Fitting a minibinder to a DUF2911 protein

A site built from loops poses a mixed chemical problem: charged side chains, aromatic rings and exposed backbone lie close together, and a binder must compensate each polar group that it takes away from water. The target here, a DUF2911 domain-containing protein from Bacteroidota, presented such a site to a 73-residue helical minibinder. All structures and binding effects below were computed, not observed.

Target sequence: MKQFKTFSNVLLAMAFIWLTSSGLMAQDKDKNKRPSPPAQVTNTVNGTTVTIDYSQPSVKGRTIWGDLVPYGKVWRTGANEATWIEVSADVKIGDKTLPKGKYSMFTIPGEDEWVVIFNSTWDQWGHYNYDKSKDVLRVKATPLKSAKFSEQFTIGLSEDGVVNMDWANLSARFDID

Starting binder: MTEEELRREVEELKEISENSEKLEAFFERVTKKYTEKEVRRIYHRAMKALKGNSEELKEVSSRYIPDVGPYPD

The two are predicted to dock like this:
Amino acid sequence: MKQFKTFSNVLLAMAFIWLTSSGLMAQDKDKNKRPSPPAQVTNTVNGTTVTIDYSQPSVKGRTIWGDLVPYGKVWRTGANEATWIEVSADVKIGDKTLPKGKYSMFTIPGEDEWVVIFNSTWDQWGHYNYDKSKDVLRVKATPLKSAKFSEQFTIGLSEDGVVNMDWANLSARFDID
Amino acid sequence: MTEEELRREVEELKEISENSEKLEAFFERVTKKYTEKEVRRIYHRAMKALKGNSEELKEVSSRYIPDVGPYPD
Repeated sequence: MKQFKTFSNVLLAMAFIWLTSSGLMAQDKDKNKRPSPPAQVTNTVNGTTVTIDYSQPSVKGRTIWGDLVPYGKVWRTGANEATWIEVSADVKIGDKTLPKGKYSMFTIPGEDEWVVIFNSTWDQWGHYNYDKSKDVLRVKATPLKSAKFSEQFTIGLSEDGVVNMDWANLSARFDID
Repeated sequence: MTEEELRREVEELKEISENSEKLEAFFERVTKKYTEKEVRRIYHRAMKALKGNSEELKEVSSRYIPDVGPYPD
């Protein structure tokens, strides 16, 4: 019966359109319209997939380091949701091992040294529920003056496992091996 | 912003924290009335009081203010 098959196809198309319209309404609340939009970087480091997901705040004429982002305080490493990192296998960071998994990546900015914190509660908003007892690993990152001004906070991840956290005139670095 | 204004704005924000329409109107009003730093202070105190447990407040605020740093207490 031609009409049954045609009617079924129209019903599936209408249901699909309804579902995609619902998705479009959710996308109207889309994170990409935020002042600090989401970003993600993925690379393969020695056969391990590393993904870092974060939000990109802008300088907007503000003083960042030591003001907007105080030294010595735990920072979500971006904006809105805390930055998270996922590693598909155990990786080395300095002399320490980060086990396979997904973690929030907090930082403690310092003038001479940053602490990078990998925490087992990866889906957090800001630091309001940060729980130090859930820290899996803490490593050091090196802050360096950057010749390039980064208006928008940007995390880079090279195939060699170099992680750069760039904002304003600063680039903080650690390496994943 | 006076301390009395801050207290009233925080109380209102807490009361409306799960209502998208009231939140939109709230943020449209406060971003015109106060500096970005003052709006962040209102937001931070409300979110601390709610222990970060309002999905509507997160969603709406993320479209109006940069929720970036650790906030002053």

Mutations always refer to the binder. Each variant was made from the best design so far, the incumbent, and compared with it.

1. The first variant combined p.Ser62Tyr and p.Asp67Trp. Ser62, in helix 4, had hydrogen-bonded to target Arg34, while binder loop residue Asp67 had formed a salt bridge with target Arg76 and hydrogen bonds with target Asn80 and Trp125. As a result of the pair, predicted affinity fell sharply. No reliable complex emerged; two bulky rings probably could not fit where small polar groups had been.

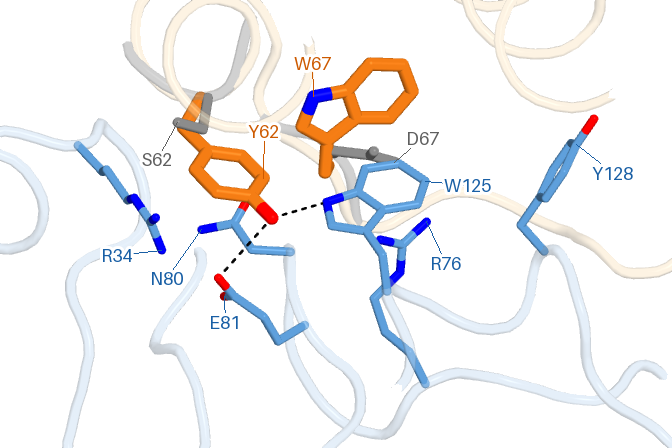
Mutations p.Ser62Tyr and p.Asp67Trp, old side chains gray and new ones orange, near target Arg34, Arg76 and Trp125 in blue. The close-ups each come from a single predicted structure, whose polar contacts are dashed; the text counts only contacts that most of the models share.

2. Mutations p.Glu36Lys and p.Glu59Leu removed two acids, the first paired with target Arg62, the second grazing target Arg34. They left the modelled hold far looser than the incumbent's. The binder could not be placed with confidence, and repulsion between lysine and arginine was one plausible cause.

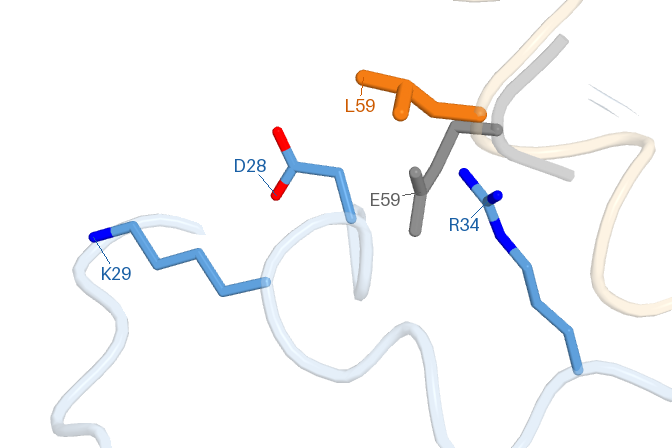
Mutation p.Glu59Leu near target Asp28, Lys29 and Arg34.

3. Next came p.Met47Tyr and p.Lys51Gly. The methionine, in helix 3, had rested against target Tyr128, and the lysine's backbone had bonded to target Asn129. With both in place, predicted binding was weaker. Binder Tyr47 reached target Trp125 and Tyr128, and binder Gly52 took over the Asn129 bond, but binder Val68 lost its backbone bond to target Arg76. The added glycine may also have slackened the loop.

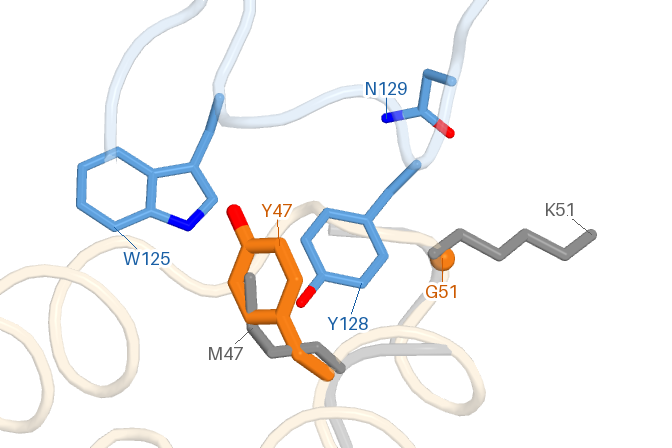
Mutations p.Met47Tyr and p.Lys51Gly beside target Trp125, Tyr128 and Asn129.

4. Mutations p.Ser20Glu in helix 2 and p.Tyr64Leu in helix 4 replaced residues with no lasting target contact. Together they were predicted to favor complex formation strongly, and this variant became the incumbent. Glu20 formed a salt bridge with target Lys29, binder Arg63 settled against the same lysine, and binder His44 hydrogen-bonded to target Tyr128. Charge pairing probably helped, although Leu64, still away from the target, might have improved the binder's own packing.

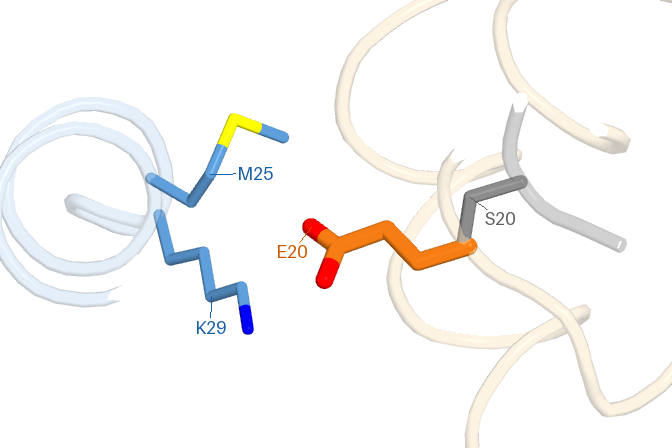
Mutation p.Ser20Glu near target Met25 and Lys29.

5. Mutations p.Tyr43Leu and p.Glu59Ser replaced a helix 3 tyrosine hydrogen-bonded to target Trp125 and a glutamate lying against target Lys29. Computed affinity decreased as a result. Neither new residue kept a contact, and binder Ser62 lost its bond to target Arg34. The shorter side chains apparently lacked reach, and leucine had no hydroxyl to offer.

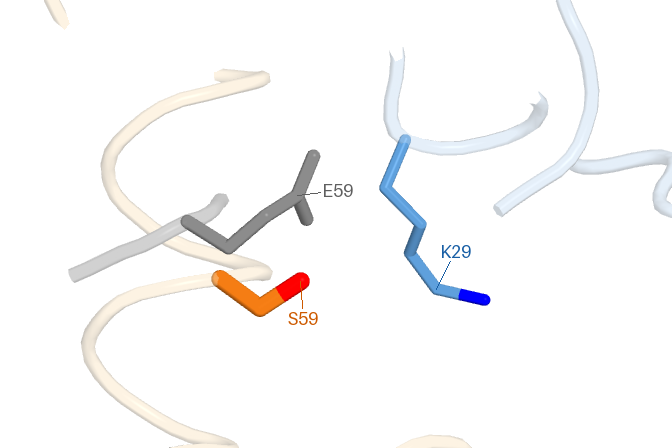
Mutation p.Glu59Ser beside target Lys29.

6. Mutations p.Tyr43Arg and p.Ser62Asn changed the hydrogen-bond partners of target Trp125 and Arg34, respectively. They left the predicted grip much looser. Arg43 found no stable partner, Asn62 bonded to target Asn80 instead, and binder Arg63 left target Lys29. Gains elsewhere, including a salt bridge from binder Glu59 to target Arg34, seemingly could not make up the difference.

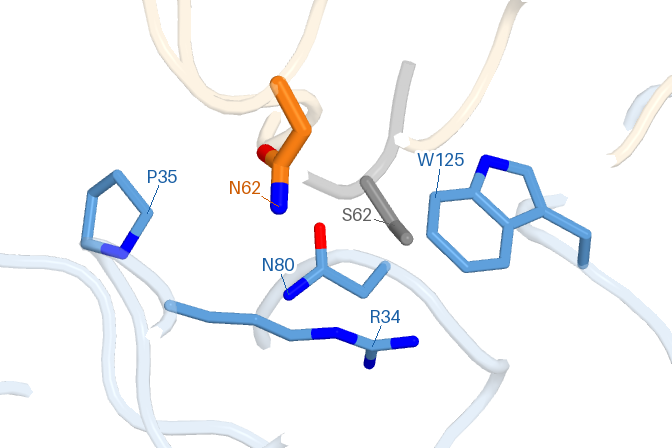
Mutation p.Ser62Asn among target Arg34, Asn80 and Trp125.

7. Mutations p.Glu20Gln and p.Arg63Lys altered two neighbors of target Lys29, one salt-bridged to it and one pressed against it. With these in place, modelled binding was weaker than the incumbent's. Neutral Gln20 disengaged, Lys63 moved to target Asp28, and binder Ser62 lost its bond to target Arg34. Even conservative changes of charge and shape appeared to unsettle this edge.

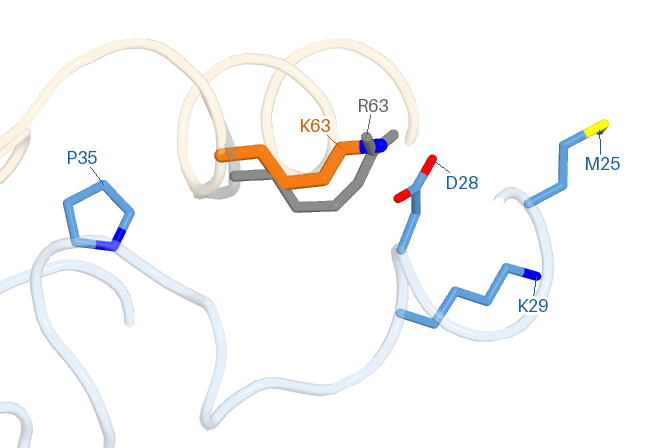
Mutation p.Arg63Lys near target Asp28 and Lys29.

8. Mutation p.Met47Phe replaced a residue touching target Trp125 and Tyr128, and p.Tyr71Ile changed a tail residue without a steady partner. The pair was predicted to disfavor complex formation strongly. Phe47 still met both rings, but binder Tyr43 and Asp67 lost their hydrogen bonds to target Trp125. A rigid ring may have suited this spot less well than pliable methionine.

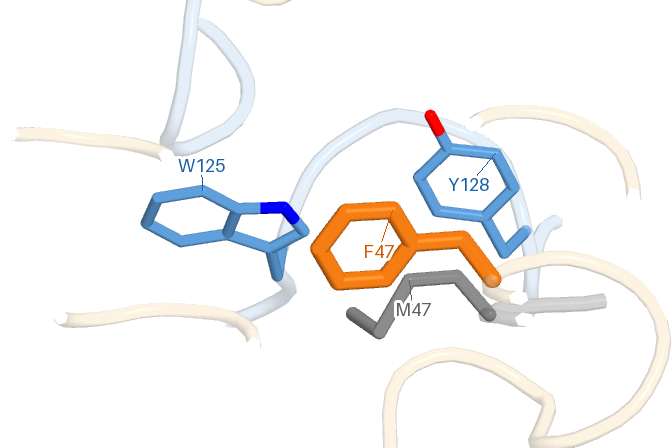
Mutation p.Met47Phe beside target Trp125 and Tyr128.

9. Mutations p.Glu24Phe, in helix 2, and p.Tyr71Thr changed residues that had not consistently touched the target. Expected affinity dropped steeply in consequence. Thr71 only brushed target His127, and the binder shifted, losing contacts with target Lys29 and a hydrogen bond to target Arg34. The effect seemed indirect, since local contacts did not explain the shift.

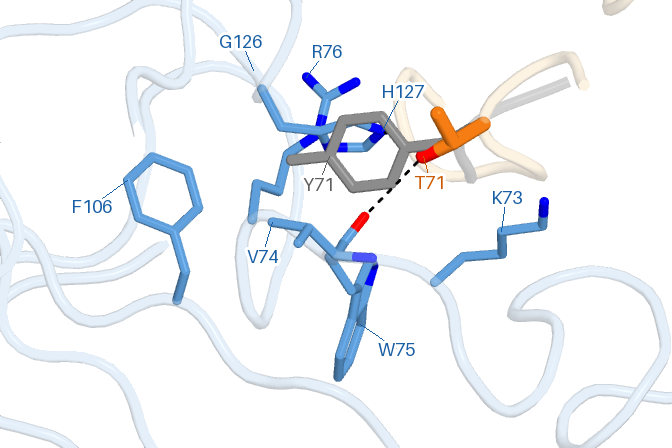
Mutation p.Tyr71Thr near target Trp75, Arg76 and His127.

10. Mutations p.Tyr43Leu and p.Lys58Phe both involved target Trp125, which had hydrogen-bonded to the tyrosine and leaned on the lysine. They left the computed hold far looser. Phe58 kept that packing and binder Ser62 switched its bonding from target Arg34 to Asn80 and Trp125, but Leu43 lost touch and binder Asp67 lost its bond to the tryptophan. Added hydrophobic surface was apparently a poor exchange for the original polar network.

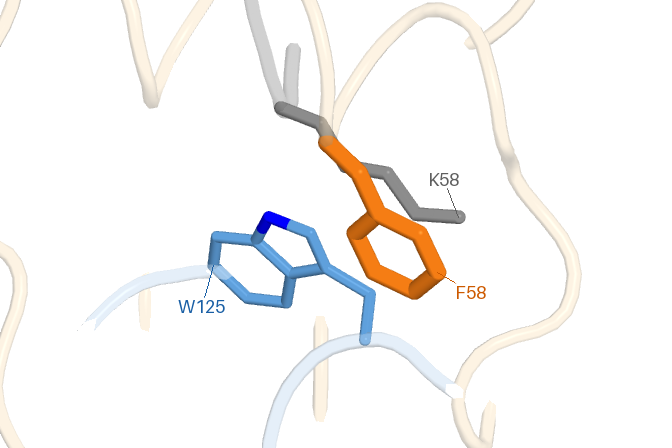
Mutation p.Lys58Phe beside target Trp125.

11. Mutations p.Glu24Lys and p.Lys48Glu reversed two charges; the glutamate had lacked a regular contact, and the lysine had skimmed target Tyr128. With both present, predicted binding was weaker. Glu48 lay against that tyrosine, but binder Glu20 lost its bridge to target Lys29. A positive charge on helix 2 may have made it less attractive to that lysine.

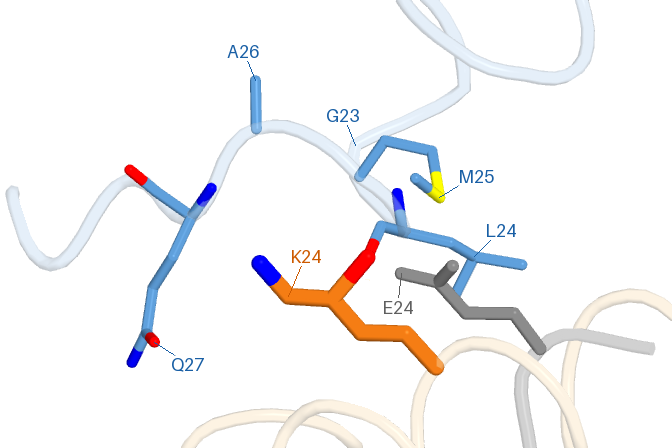
Mutation p.Glu24Lys near target Leu24, Met25 and Gln27.

12. Mutation p.Asp67Ile removed the acid linked to target Arg76, Asn80 and Trp125, while p.Pro70Tyr replaced a proline touching the target's own Pro70. In the model, they disfavored complex formation. Tyr70 contacted target Leu68 and Pro70, but Ile67 made only glancing contacts, and binder Val68 lost its backbone bond to target Trp75. Losing the carboxylate probably outweighed the extra packing.

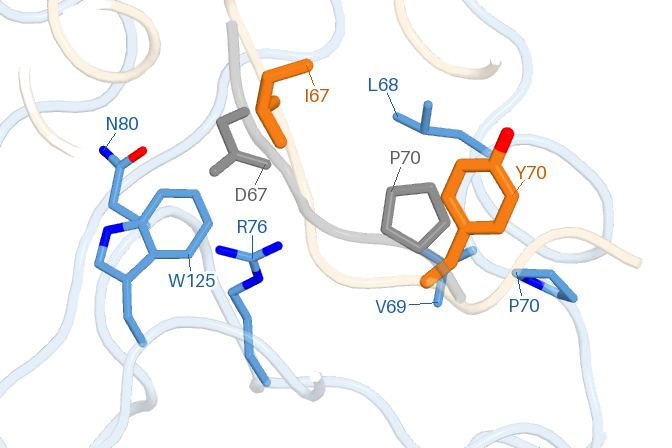
Mutations p.Asp67Ile and p.Pro70Tyr among target Leu68, Pro70, Arg76 and Asn80.

13. Mutations p.His44Lys and p.Gly52Val replaced a histidine hydrogen-bonded to target Tyr128 and a loop glycine lightly touching target Tyr128 and Asn129. As a result, predicted affinity decreased greatly. No dependable pose was found. Branched valine might have strained the loop, or lysine might have been a poor substitute for the histidine ring.

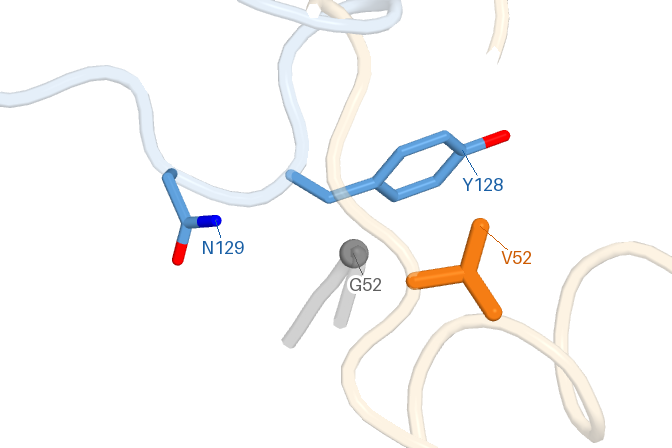
Mutation p.Gly52Val, laid onto the earlier design's pose, beside target Tyr128 and Asn129.

14. Mutations p.Glu24Asp and p.Tyr71Gln again changed two positions lacking persistent contacts. They left the modelled grip looser. Gln71 nestled against target His127 and Tyr128, yet binder Glu20 and Arg63 released target Lys29, and binder Ser62 lost its bond to target Arg34. Because aspartate preserved the charge, charge at position 24 alone seemed insufficient to explain the recurring loss of the bridge.

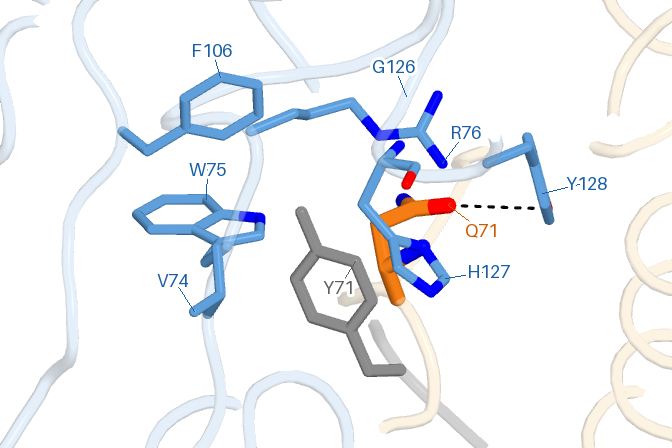
Mutation p.Tyr71Gln near target Trp75, His127 and Tyr128.

15. Mutation p.Glu36His replaced the salt-bridge partner of target Arg62, and p.Asp73Gln changed the unengaged last residue. With these in place, computed binding was much weaker. His36 made no stable contact, Gln73 scarcely reached target Lys73, and backbone bonds to target Trp75 and Asn80 disappeared. As in variant 2, the missing acid at position 36 was the likelier cause.

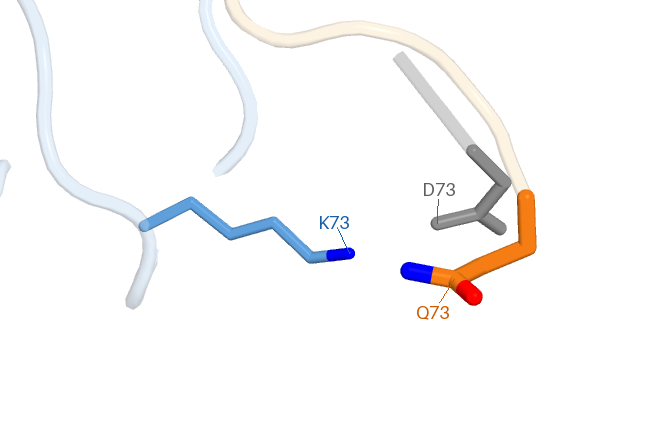
Mutation p.Asp73Gln beside target Lys73.

16. Mutations p.Gly52Ala and p.Pro66Asp changed loop residues with marginal contacts, the glycine to target Tyr128 and Asn129, the proline to target Arg62. They were predicted to favor complex formation, and both were carried forward. Ala52 fitted against target Tyr128, Asp66 hydrogen-bonded to target Ser36, and nearby backbone gained bonds to target Arg76 and Asn80. A small methyl group and a new acceptor plausibly outweighed the lost contacts of binder His44 and Arg63.

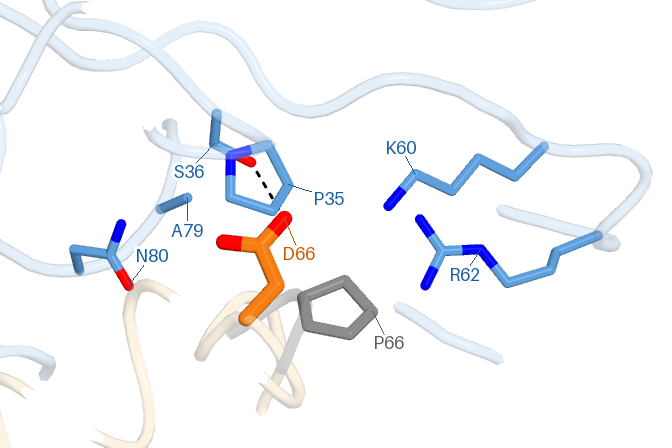
Mutation p.Pro66Asp among target Pro35, Ser36, Arg62 and Asn80.

17. Mutations p.Lys58Arg and p.Asp73Gln replaced the lysine against target Trp125 and an aspartate that by now formed a salt bridge with target Lys73. Predicted affinity increased as a result, giving a new incumbent. Arg58 stayed on the tryptophan, joined by binder Ala52, and binder Tyr71 met target Asp67, although the terminal bridge and binder Tyr43's hydrogen bond were lost. Arginine's flat, charged group may have suited the indole ring better than lysine or phenylalanine did.

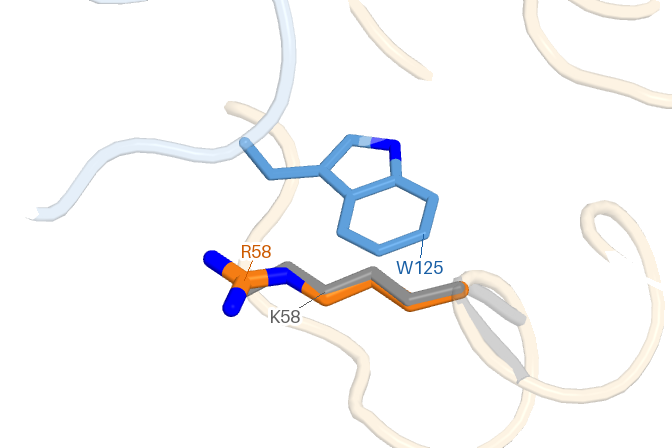
Mutation p.Lys58Arg beside target Trp125.

Variant 17 was the best overall and was predicted to bind far better than the starting design. It carried p.Ser20Glu, p.Gly52Ala, p.Lys58Arg, p.Tyr64Leu, p.Pro66Asp and p.Asp73Gln.

Final binder: MTEEELRREVEELKEISENEEKLEAFFERVTKKYTEKEVRRIYHRAMKALKANSEELREVSSRLIDDVGPYPQ

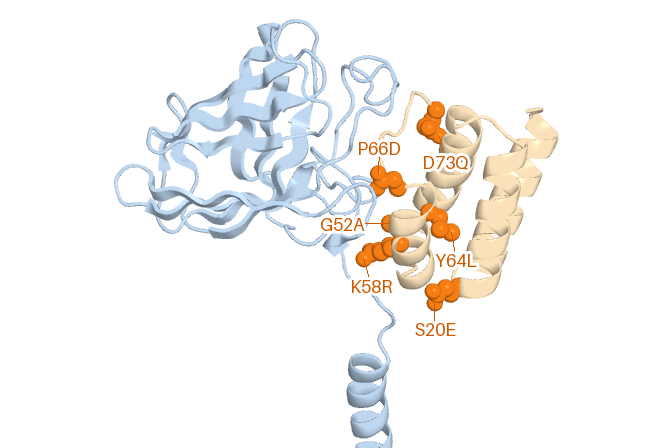
The final complex, target pale blue and binder pale orange, with side chains differing from the start as orange spheres.

Because mutations came in pairs, preferences at single positions remained inferences. The predictions favored acids at binder positions 36, facing target Arg62; 67, facing target Arg76 and Trp125; and 66, facing target Ser36. Binder Glu20 and Leu64 accompanied the largest gain, though neither contacted the target steadily in the final model. Around target Trp125 and Tyr128, the favored binder residues were a hydrogen-bonding His44, flexible Met47, small Ala52, cationic Arg58 and compact Ser62, with Tyr43 retained. The predictions argued against removing those acids, placing rings at 47, 58 or 62, putting a branched residue at 52, or assuming that binder Glu24 and Tyr71 were free to change because they seemed unengaged.